Side-chain replacements in a nanobody directed at a bacterial peroxiredoxin

The target was a bacterial thioredoxin-dependent peroxiredoxin, with this sequence: MAKTTSGKKNTPTKSAAKAATGLIDQGKTAPAFTLLDQARKNRSLKDLRGKWVVLYFYPRDDTSGCTKEACQFRDVMSTLKTSKAVVLGVSPDDEASHTRFREKYDLPFDLLADTDKKVCTKFGVWQHKSMYGRKYMGVVRTTYLIDPKGKVARRWDKVKVPGHEHEVLDAIRELR

The starting binder was a nanobody (VHH) of 112 residues: EVQLVESGGGLVQAGGSLRLSCVASGITFGDNPLAWYRQPPGNERDWVATIKGGKTEYADSVKGRFTVSRDNAKNTLYLQMNSLEPEDTATYYCWDYDYEIWGQGTLVTVSS

Modelled complex:
Amino acid sequence: MAKTTSGKKNTPTKSAAKAATGLIDQGKTAPAFTLLDQARKNRSLKDLRGKWVVLYFYPRDDTSGCTKEACQFRDVMSTLKTSKAVVLGVSPDDEASHTRFREKYDLPFDLLADTDKKVCTKFGVWQHKSMYGRKYMGVVRTTYLIDPKGKVARRWDKVKVPGHEHEVLDAIRELR
Amino acid sequence: EVQLVESGGGLVQAGGSLRLSCVASGITFGDNPLAWYRQPPGNERDWVATIKGGKTEYADSVKGRFTVSRDNAKNTLYLQMNSLEPEDTATYYCWDYDYEIWGQGTLVTVSS
């Protein structure tokens, strides 16, 4: 057990939660960025004003949870388009990996290559993680719903993948 | 889908040796930090060894007996285990820190 038994099962100091203070709060303007997509074309949030943006961050292409999440968004893409929403997936994978991932699963949205983790860091999703007492850095699965004015309308932290696409659709319906 | 597959486990007498392999499919290991972990019967998974950028690091309990290495041409991570003791009995797992994936494990049983 990473924690000792001495009283530590009560509310710990939430040191991990305090580290997550780098996440962008609802109501704030989403940080600006420009990243290459799978086709090496520059994409930025400023070009998407007037549309809802589902900006989701995931750890790595072509892994079980990340594939399920992407396919869930793919499967509701017609409903998202009807709501004037664009989906952008962001991970540290490069453009070639994103191209293969998109082709393998017929994903109809752009994947953005954050190979130096600067955008993940700007959005607060590049965090310390722990596994069996060994610490490492990684992307925490997070979705930002950005409104047509570029503000964060909703945020989902530590996303549980089953059903998440419907949570996003419901939020868009509620907030528009 | 990305997979890691461990092999080379089995039954060995104390003092013996085994070499474990972990082969990746769907990715190239490249420079990814890789590790071996083990789960003794009835216990949590414990770290055994890490290899990153040609540097290796070992748990105290296995230093001098175990050697981790990689062969990028074969997309394979190895664990050479010498002077095995009954306490080394465990299921051994391969881990890729960049992809955050486990293999299915390979069982090592060390008899006295």
């Amino acid at each position: 057990m990473a924690k000792t038994t001495s009283g530590k099962k009560n509310t710990p100091t939430k040191s991990a939660a305090k580290a997550a203070t780098g996440l962008i709060d609802q109501g704030k303007t989403a940080p600006a960025f420009t990243l290459l997509d799978q086709a090496r074309k520059n994409r930025s949030l400023k070009d998407l004003r007037g549309k809802w943006v589902v900006l989701y961050f995931y750890p790595r292409d072509d892994t079980s949870g990340c594939t399920k999440e992407a396919c869930q968004f793919r499967d509701v893409m017609s409903t998202l388009k009807t709501s004037k929403a664009v989906v952008l997936g962001v991970s540290p994978d490069d453009e070639a990996s994103h191209t293969r991932f998109r082709e393998k699963y017929d994903l109809p949205f752009d994947l953005l290559a954050d190979t130096d983790k600067k955008v993940c860091t700007k959005f607060g999703v590049w965090q310390h993680k722990s596994m069996y007492g060994r610490k490492y850095m990684g992307v925490v699965r997070t979705t930002y719903l950005i409104d047509p004015k570029g503000k964060v309308a909703r945020r989902w932290d530590k996303v549980k993948v089953p059903g998440h696409e419907h949570e996003v659709l419901d939020a868009i319906r509620e907030l528009r | 889908e990305v997979q890691l597959v461990e092999s080379g486990g089995g039954l060995v007498q104390a003092g013996g040796s085994l070499r474990l392999s972990c082969v990746a499919s769907g990715i190239t290991f490249g420079d990814n930090p890789l590790a071996w972990y083990r789960q003794p019967p009835g216990n949590e998974r414990d770290w055994v060894a890490t290899i990153k950028g040609g540097k290796t690091e070992y748990a105290d309990s296995v230093k001098g007996r175990f050697t981790v290495s990689r062969d990028n041409a074969k997309n394979t991570l190895y664990l050479q285990m010498n002077s095995l003791e009954p306490e080394d009995t465990a299921t051994y797992y391969c881990w890729d820190y960049d992809y955050e994936i486990w293999g299915q494990g390979t069982l090592v049983t060390v008899s006295s």

The site on the target comprised loop residues Pro59, Arg60, Asp61, Asp62, Thr63, Asp93 and Tyr132, helix residues Ser64, Lys104 and Tyr105, and strand residues Lys129, Met131, Arg134 and Tyr136. Numbering runs sequentially along each chain and follows no antibody scheme. All structures and effects on binding were computed from a model of the interface, and none was measured. Each variant was built on, and compared with, the best design up to that point, called the baseline. Replacements were always in the nanobody.

The first variant was Trp95Leu + Tyr99Ile, which exchanged two CDR3 aromatics for aliphatic residues. The starting nanobody could not be placed reliably on the target, so neither old residue had known contacts. With these replacements in place, the target was predicted to be engaged less well than by the baseline. The variant's placement was also uncertain, leaving no contacts to explain the loss.

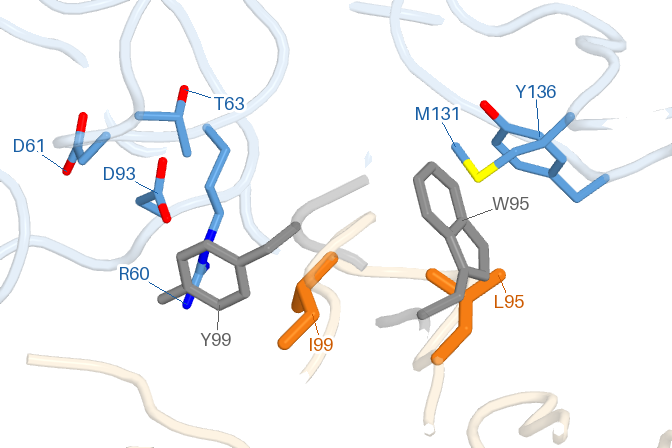
Trp95Leu + Tyr99Ile, with old side chains in gray, new ones in orange, and target residues, including Arg60, Thr63 and Met131, in blue. Throughout, dashed lines are the polar contacts of just the one model drawn; the discussion ignores those that don't recur across predictions.

Tyr97Gln + Glu100Phe removed a ring at one CDR3 position and put a ring in place of an acid at another, again with no known starting contacts. This pair tended to worsen predicted binding. No dependable pose emerged, and the two effects could not be separated.

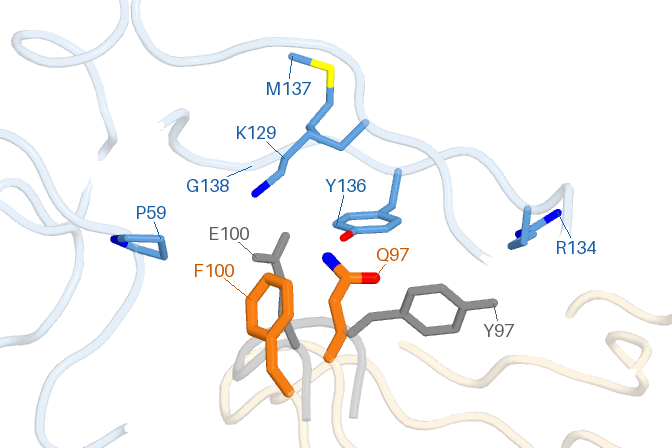
Tyr97Gln + Glu100Phe, shown with target residues including Lys129, Arg134 and Tyr136.

Glu100Asp kept the negative charge but shortened a side chain whose partners were unknown. This variant probably bound less well, according to the model. Its position on the target remained unsettled, so no structural reason could be given.

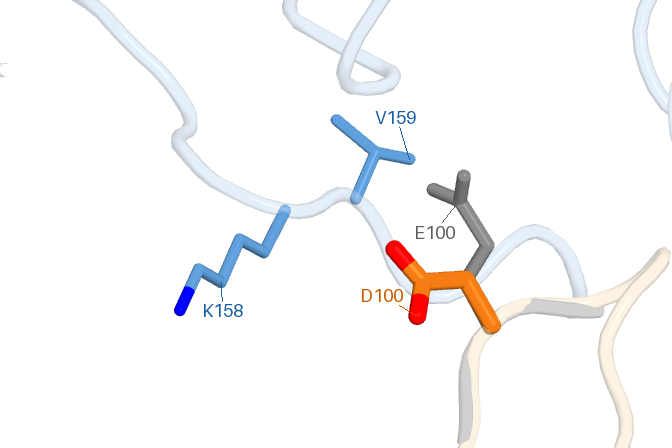
Glu100Asp, with the old binder laid onto the new pose, near target Lys158 and Val159.

Thr50Gln + Asp98Asn lengthened a polar residue in CDR2 and neutralized an acid in CDR3, neither with established contacts. Here the prediction was better binding, and the pair became the baseline. The nanobody now took a defined pose. Gln50 grazed target Arg134, while Asn98 rested against target Arg60 and hydrogen bonded to it through its own backbone. Longer reach at 50 or the lost charge at 98 may have helped, but neither replacement was tested alone.

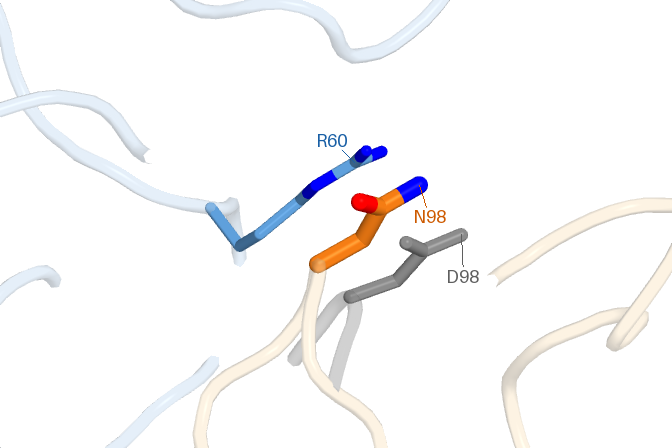
Asp98Asn, shown with target Arg60.

Glu100Phe was then made by itself. In the new baseline, Glu100 formed a salt bridge with target Lys129, and both hydrogen bonded to and lay against target Tyr136. The replacement greatly weakened predicted binding, and the defined pose disappeared. A phenyl ring can neither pair with a lysine's charge nor replace that hydrogen bond, which likely explained the loss.

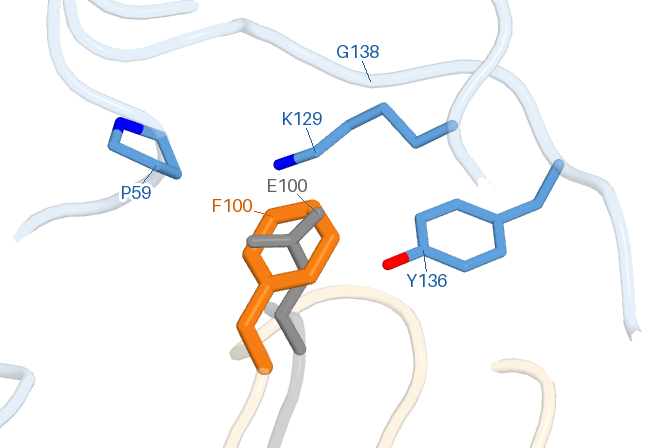
Glu100Phe, shown with target Pro59, Lys129, Tyr136 and Gly138.

Tyr99Asn put a small amide in place of a ring that leaned on target Arg60 and Thr63. With Asn99, modelled engagement was far poorer than with the baseline, and the nanobody could no longer be placed with confidence. Asparagine probably offered too little surface to cover those residues.

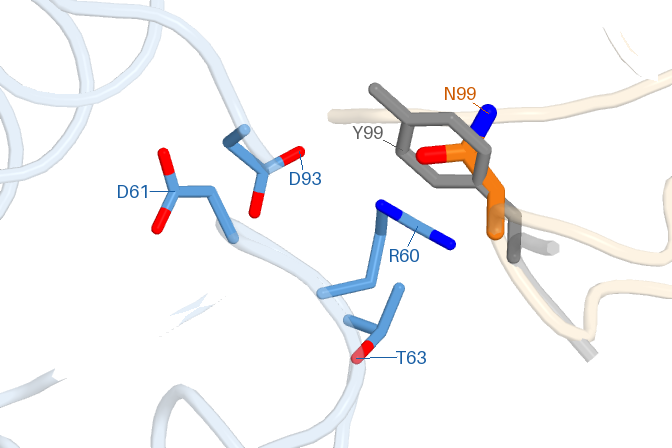
Tyr99Asn, shown with target Arg60, Asp61, Thr63 and Asp93.

Tyr99Phe removed only the hydroxyl from that same ring beside Arg60 and Thr63. It tended to worsen computed binding, though less severely than asparagine had. Phe99 still touched both target residues, so the contacts did not explain the drop. The hydroxyl may have suited these polar surroundings, although no hydrogen bond had been identified for it.

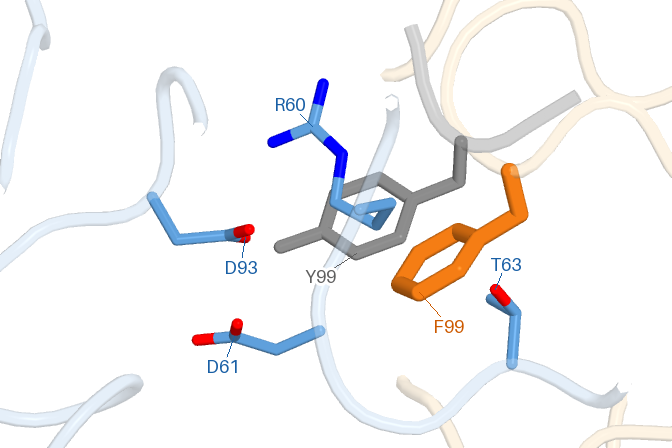
Tyr99Phe, shown with target Arg60, Asp61, Thr63 and Asp93.

Gln50Phe placed an aromatic ring where glutamine had lightly brushed target Arg134. The variant was predicted to bind much worse, and it had no reliable pose. A light contact therefore did not mark a position as free to change. The rigid ring may have fitted poorly where a flexible polar chain had sat.

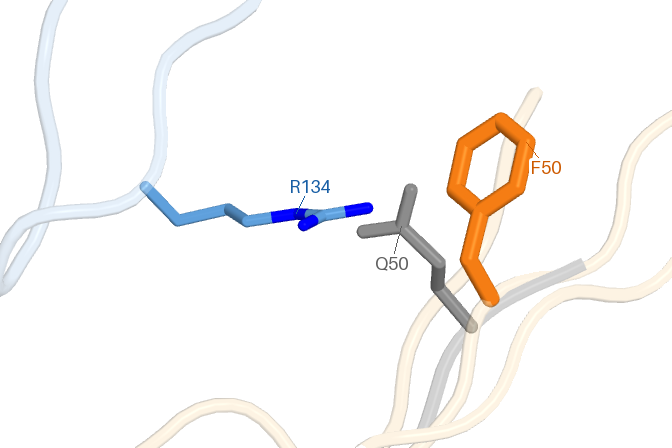
Gln50Phe, shown with target Arg134.

Tyr99Trp + Glu100Ser enlarged the ring next to target Arg60 and Thr63 and removed the acid that held target Lys129 and Tyr136. The computed result was far worse binding, with no settled placement. Serine could not preserve the salt bridge, which may have been enough to cause the loss, so the effect of tryptophan remained unknown.

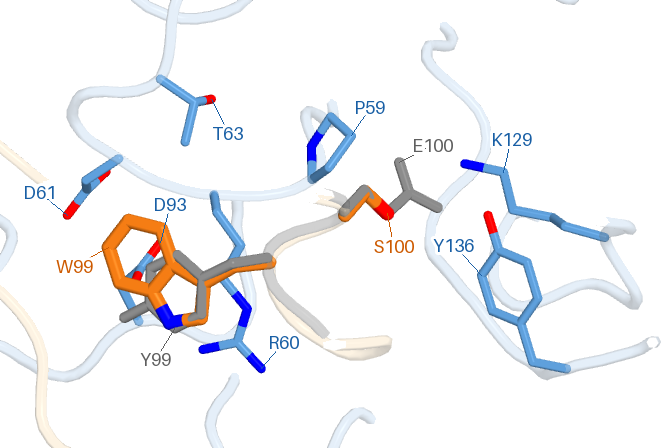
Tyr99Trp + Glu100Ser, laid onto the earlier design's pose, with target residues including Arg60, Thr63, Lys129 and Tyr136.

Tyr97His changed a CDR3 residue that lay against target Tyr136. The replacement sharply weakened predicted binding and left the pose uncertain. Histidine's smaller, more polar ring was probably a poorer partner for the target's tyrosine.

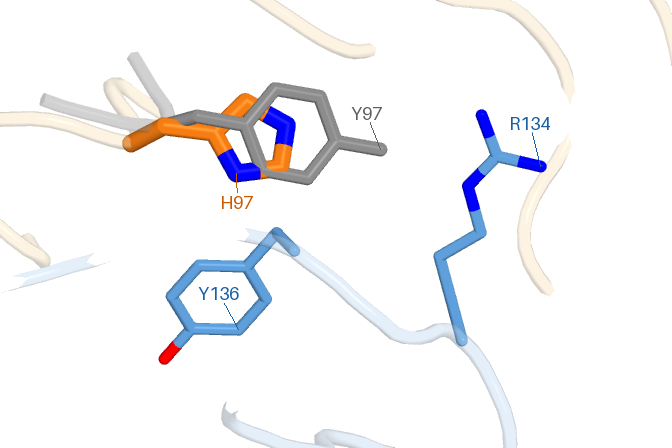
Tyr97His, shown with target Arg134 and Tyr136.

Asn98Gln + Tyr99Asp altered both residues that met target Arg60, the second of which also touched Thr63. With this pair in place, the target was expected to be engaged far less well, and no trustworthy pose remained. Losing the ring may have mattered, as might adding an acid near target Asp61 and Asp93, but the longer amide at 98 could also have contributed.

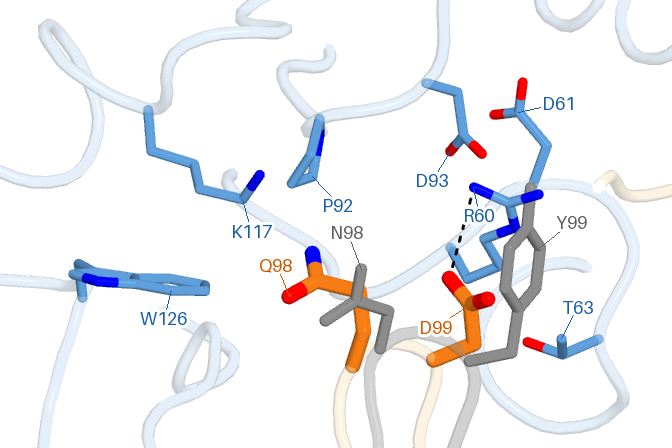
Asn98Gln + Tyr99Asp, shown with target residues including Arg60, Asp61, Thr63 and Asp93.

Tyr99Gly removed the whole side chain that covered target Arg60 and Thr63. It made modelled binding much worse, and the nanobody lost its defined position. Glycine left nothing to make those contacts and may also have loosened the loop.

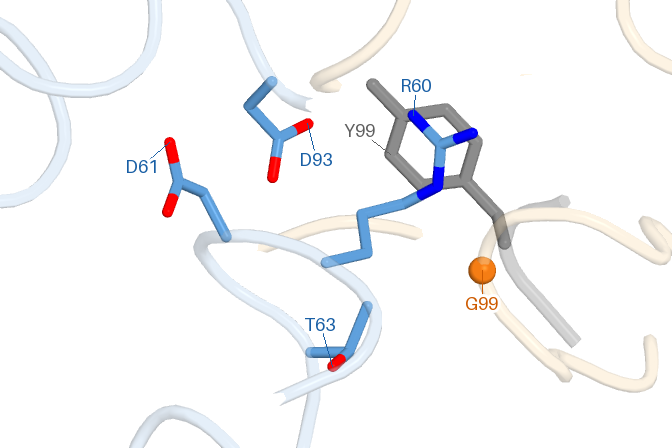
Tyr99Gly, shown with target Arg60, Asp61, Thr63 and Asp93.

Tyr97Phe took the hydroxyl off the ring that rested on target Tyr136. The model indicated that this variant probably bound better, and it became the baseline. Phe97 kept the contact with Tyr136 and also met target Arg134, while nanobody Gln50 gained a hydrogen bond to that arginine. Removing the hydroxyl may have let Arg134 settle against the ring and within reach of the amide. The same replacement had been unfavorable at 99, showing how much its value depended on the surroundings.

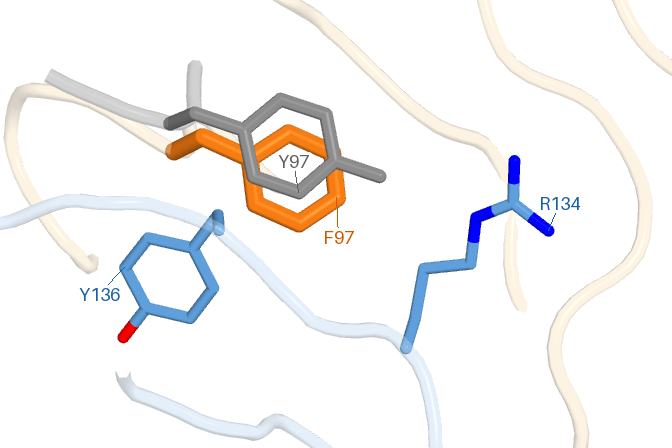
Tyr97Phe, shown with target Arg134 and Tyr136.

Gly30Ser changed a CDR1 residue with no consistent target contact. The prediction was better binding, and this replacement was carried forward too. Ser30 made no lasting contact either, so the interface did not explain the gain. Serine is less flexible than glycine and might have steadied the loop.

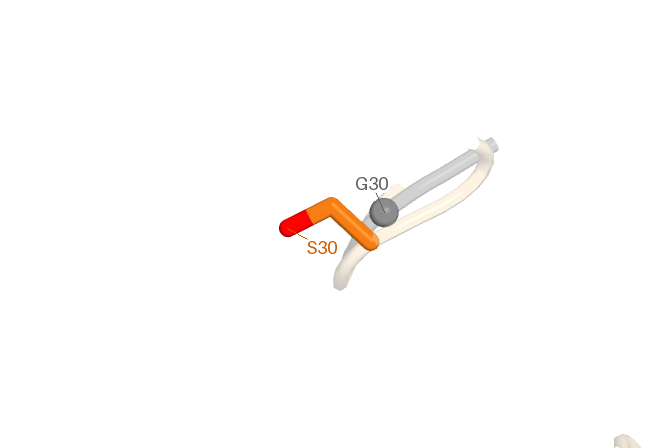
Gly30Ser, with no target residue close enough to be drawn.

Gln50Trp + Glu100Trp replaced the amide now bonded to target Arg134 and the acid bonded to target Lys129 and Tyr136. The pair greatly weakened predicted binding, and no clear pose survived. Both polar anchors had given way to bulky rings, and either change might have been sufficient.

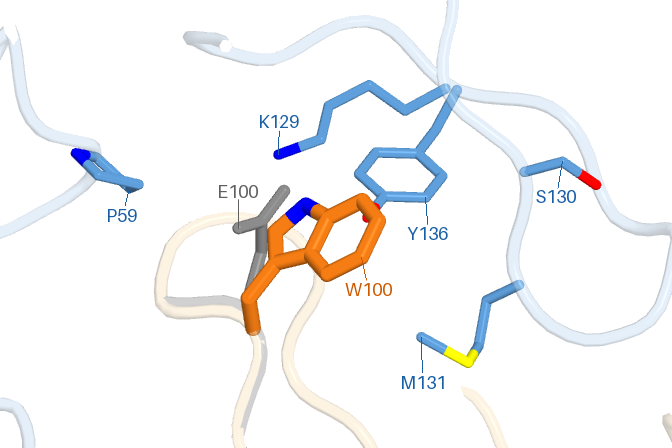
Glu100Trp, in the variant laid onto the earlier design's pose, with target residues including Lys129, Met131 and Tyr136.

Gln50Trp alone replaced the hydrogen-bonding partner of target Arg134 while leaving Glu100 intact. With Trp50, computed engagement was far poorer than with the baseline. The indole lay against Arg134, but the hydrogen bond was gone. Together with the phenylalanine result, this suggested that aromatic bulk was no substitute for a slender polar side chain here.

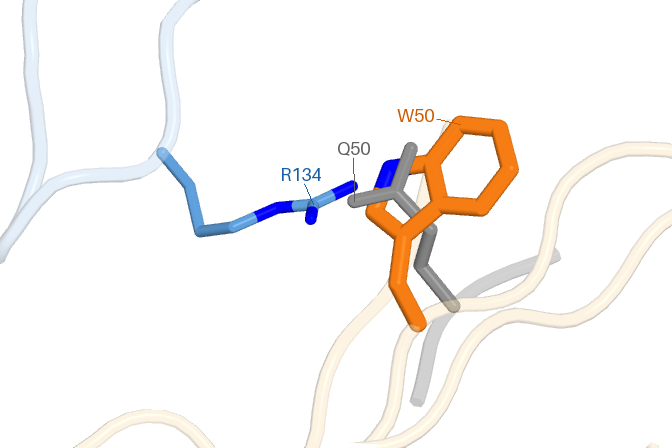
Gln50Trp, shown with target Arg134.

Tyr99Leu put a branched aliphatic chain in place of the ring against target Arg60 and Thr63. It tended to worsen predicted binding. Leu99 kept the contact with Arg60 but missed Thr63. Nonpolar bulk apparently did part of tyrosine's job, since leucine and phenylalanine cost less than asparagine or glycine.

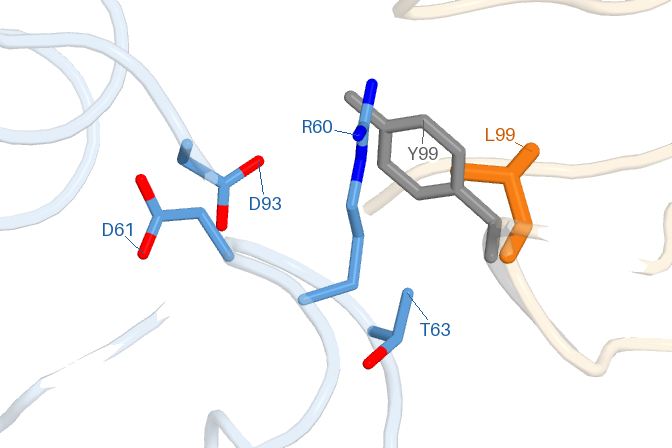
Tyr99Leu, shown with target Arg60, Asp61, Thr63 and Asp93.

Phe97Ile replaced the ring that touched target Arg134 and Tyr136. This variant was predicted to bind much worse. Ile97 retained only Tyr136, and Gln50 lost its hydrogen bond to Arg134. At the nanobody's N terminus, Glu1 lost its contact with target Ser64, and Val2 its backbone hydrogen bond with target Asp62. Such scattered losses suggested that the flat ring had helped set the whole binder's orientation.

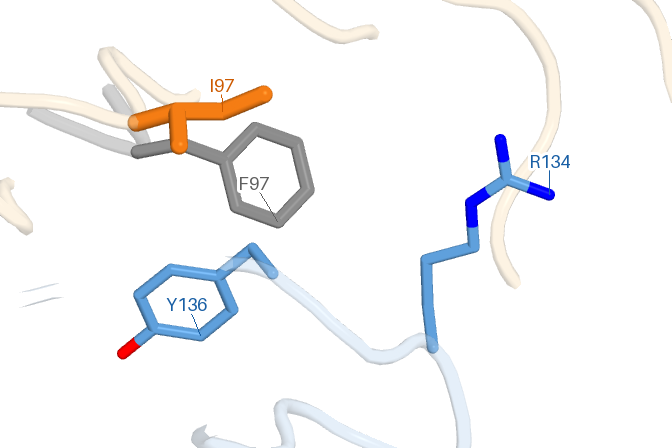
Phe97Ile, shown with target Arg134 and Tyr136.

The best design carried Gly30Ser + Thr50Gln + Tyr97Phe + Asp98Asn. It was predicted to bind far better than the start, with moderate confidence in the modelled interface. Its sequence was: EVQLVESGGGLVQAGGSLRLSCVASGITFSDNPLAWYRQPPGNERDWVAQIKGGKTEYADSVKGRFTVSRDNAKNTLYLQMNSLEPEDTATYYCWDFNYEIWGQGTLVTVSS

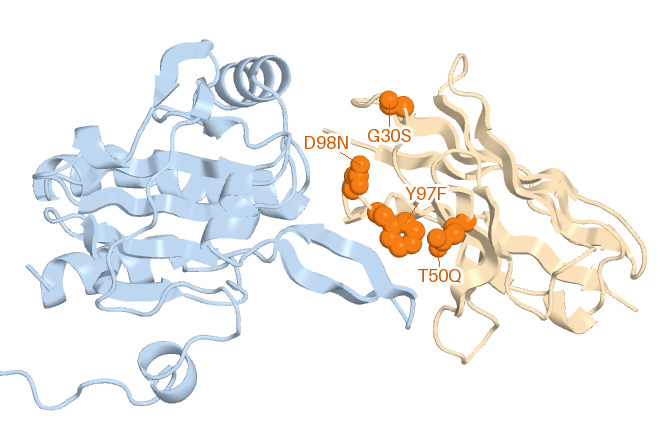
The whole final complex, with the target in pale blue, the binder in pale orange, and side chains that differ from the start as orange spheres.

For this target, the predictions favored an interface built around CDR3. They favored phenylalanine at nanobody position 97 against target Arg134 and Tyr136, tyrosine at 99 over target Arg60 and Thr63, and glutamate at 100 for target Lys129 and Tyr136. Glutamine at 50 bonded to Arg134 and asparagine at 98 met Arg60, although these two were only shown to help as a pair. Serine at 30 was preferred to glycine without any steady contact.

Other modelled contacts were not tested individually. Nanobody Tyr37, Arg45, Trp95 and Trp102 gathered around target Met131 and Tyr132, Trp47 and Glu57 met target Arg134, and Glu1, Val2 and Ile101 met the target stretch from Asp62 to Ser64. The predictions argued against large aromatics at 50, histidine or isoleucine at 97, small side chains or even loss of the hydroxyl at 99, and giving up the glutamate at 100.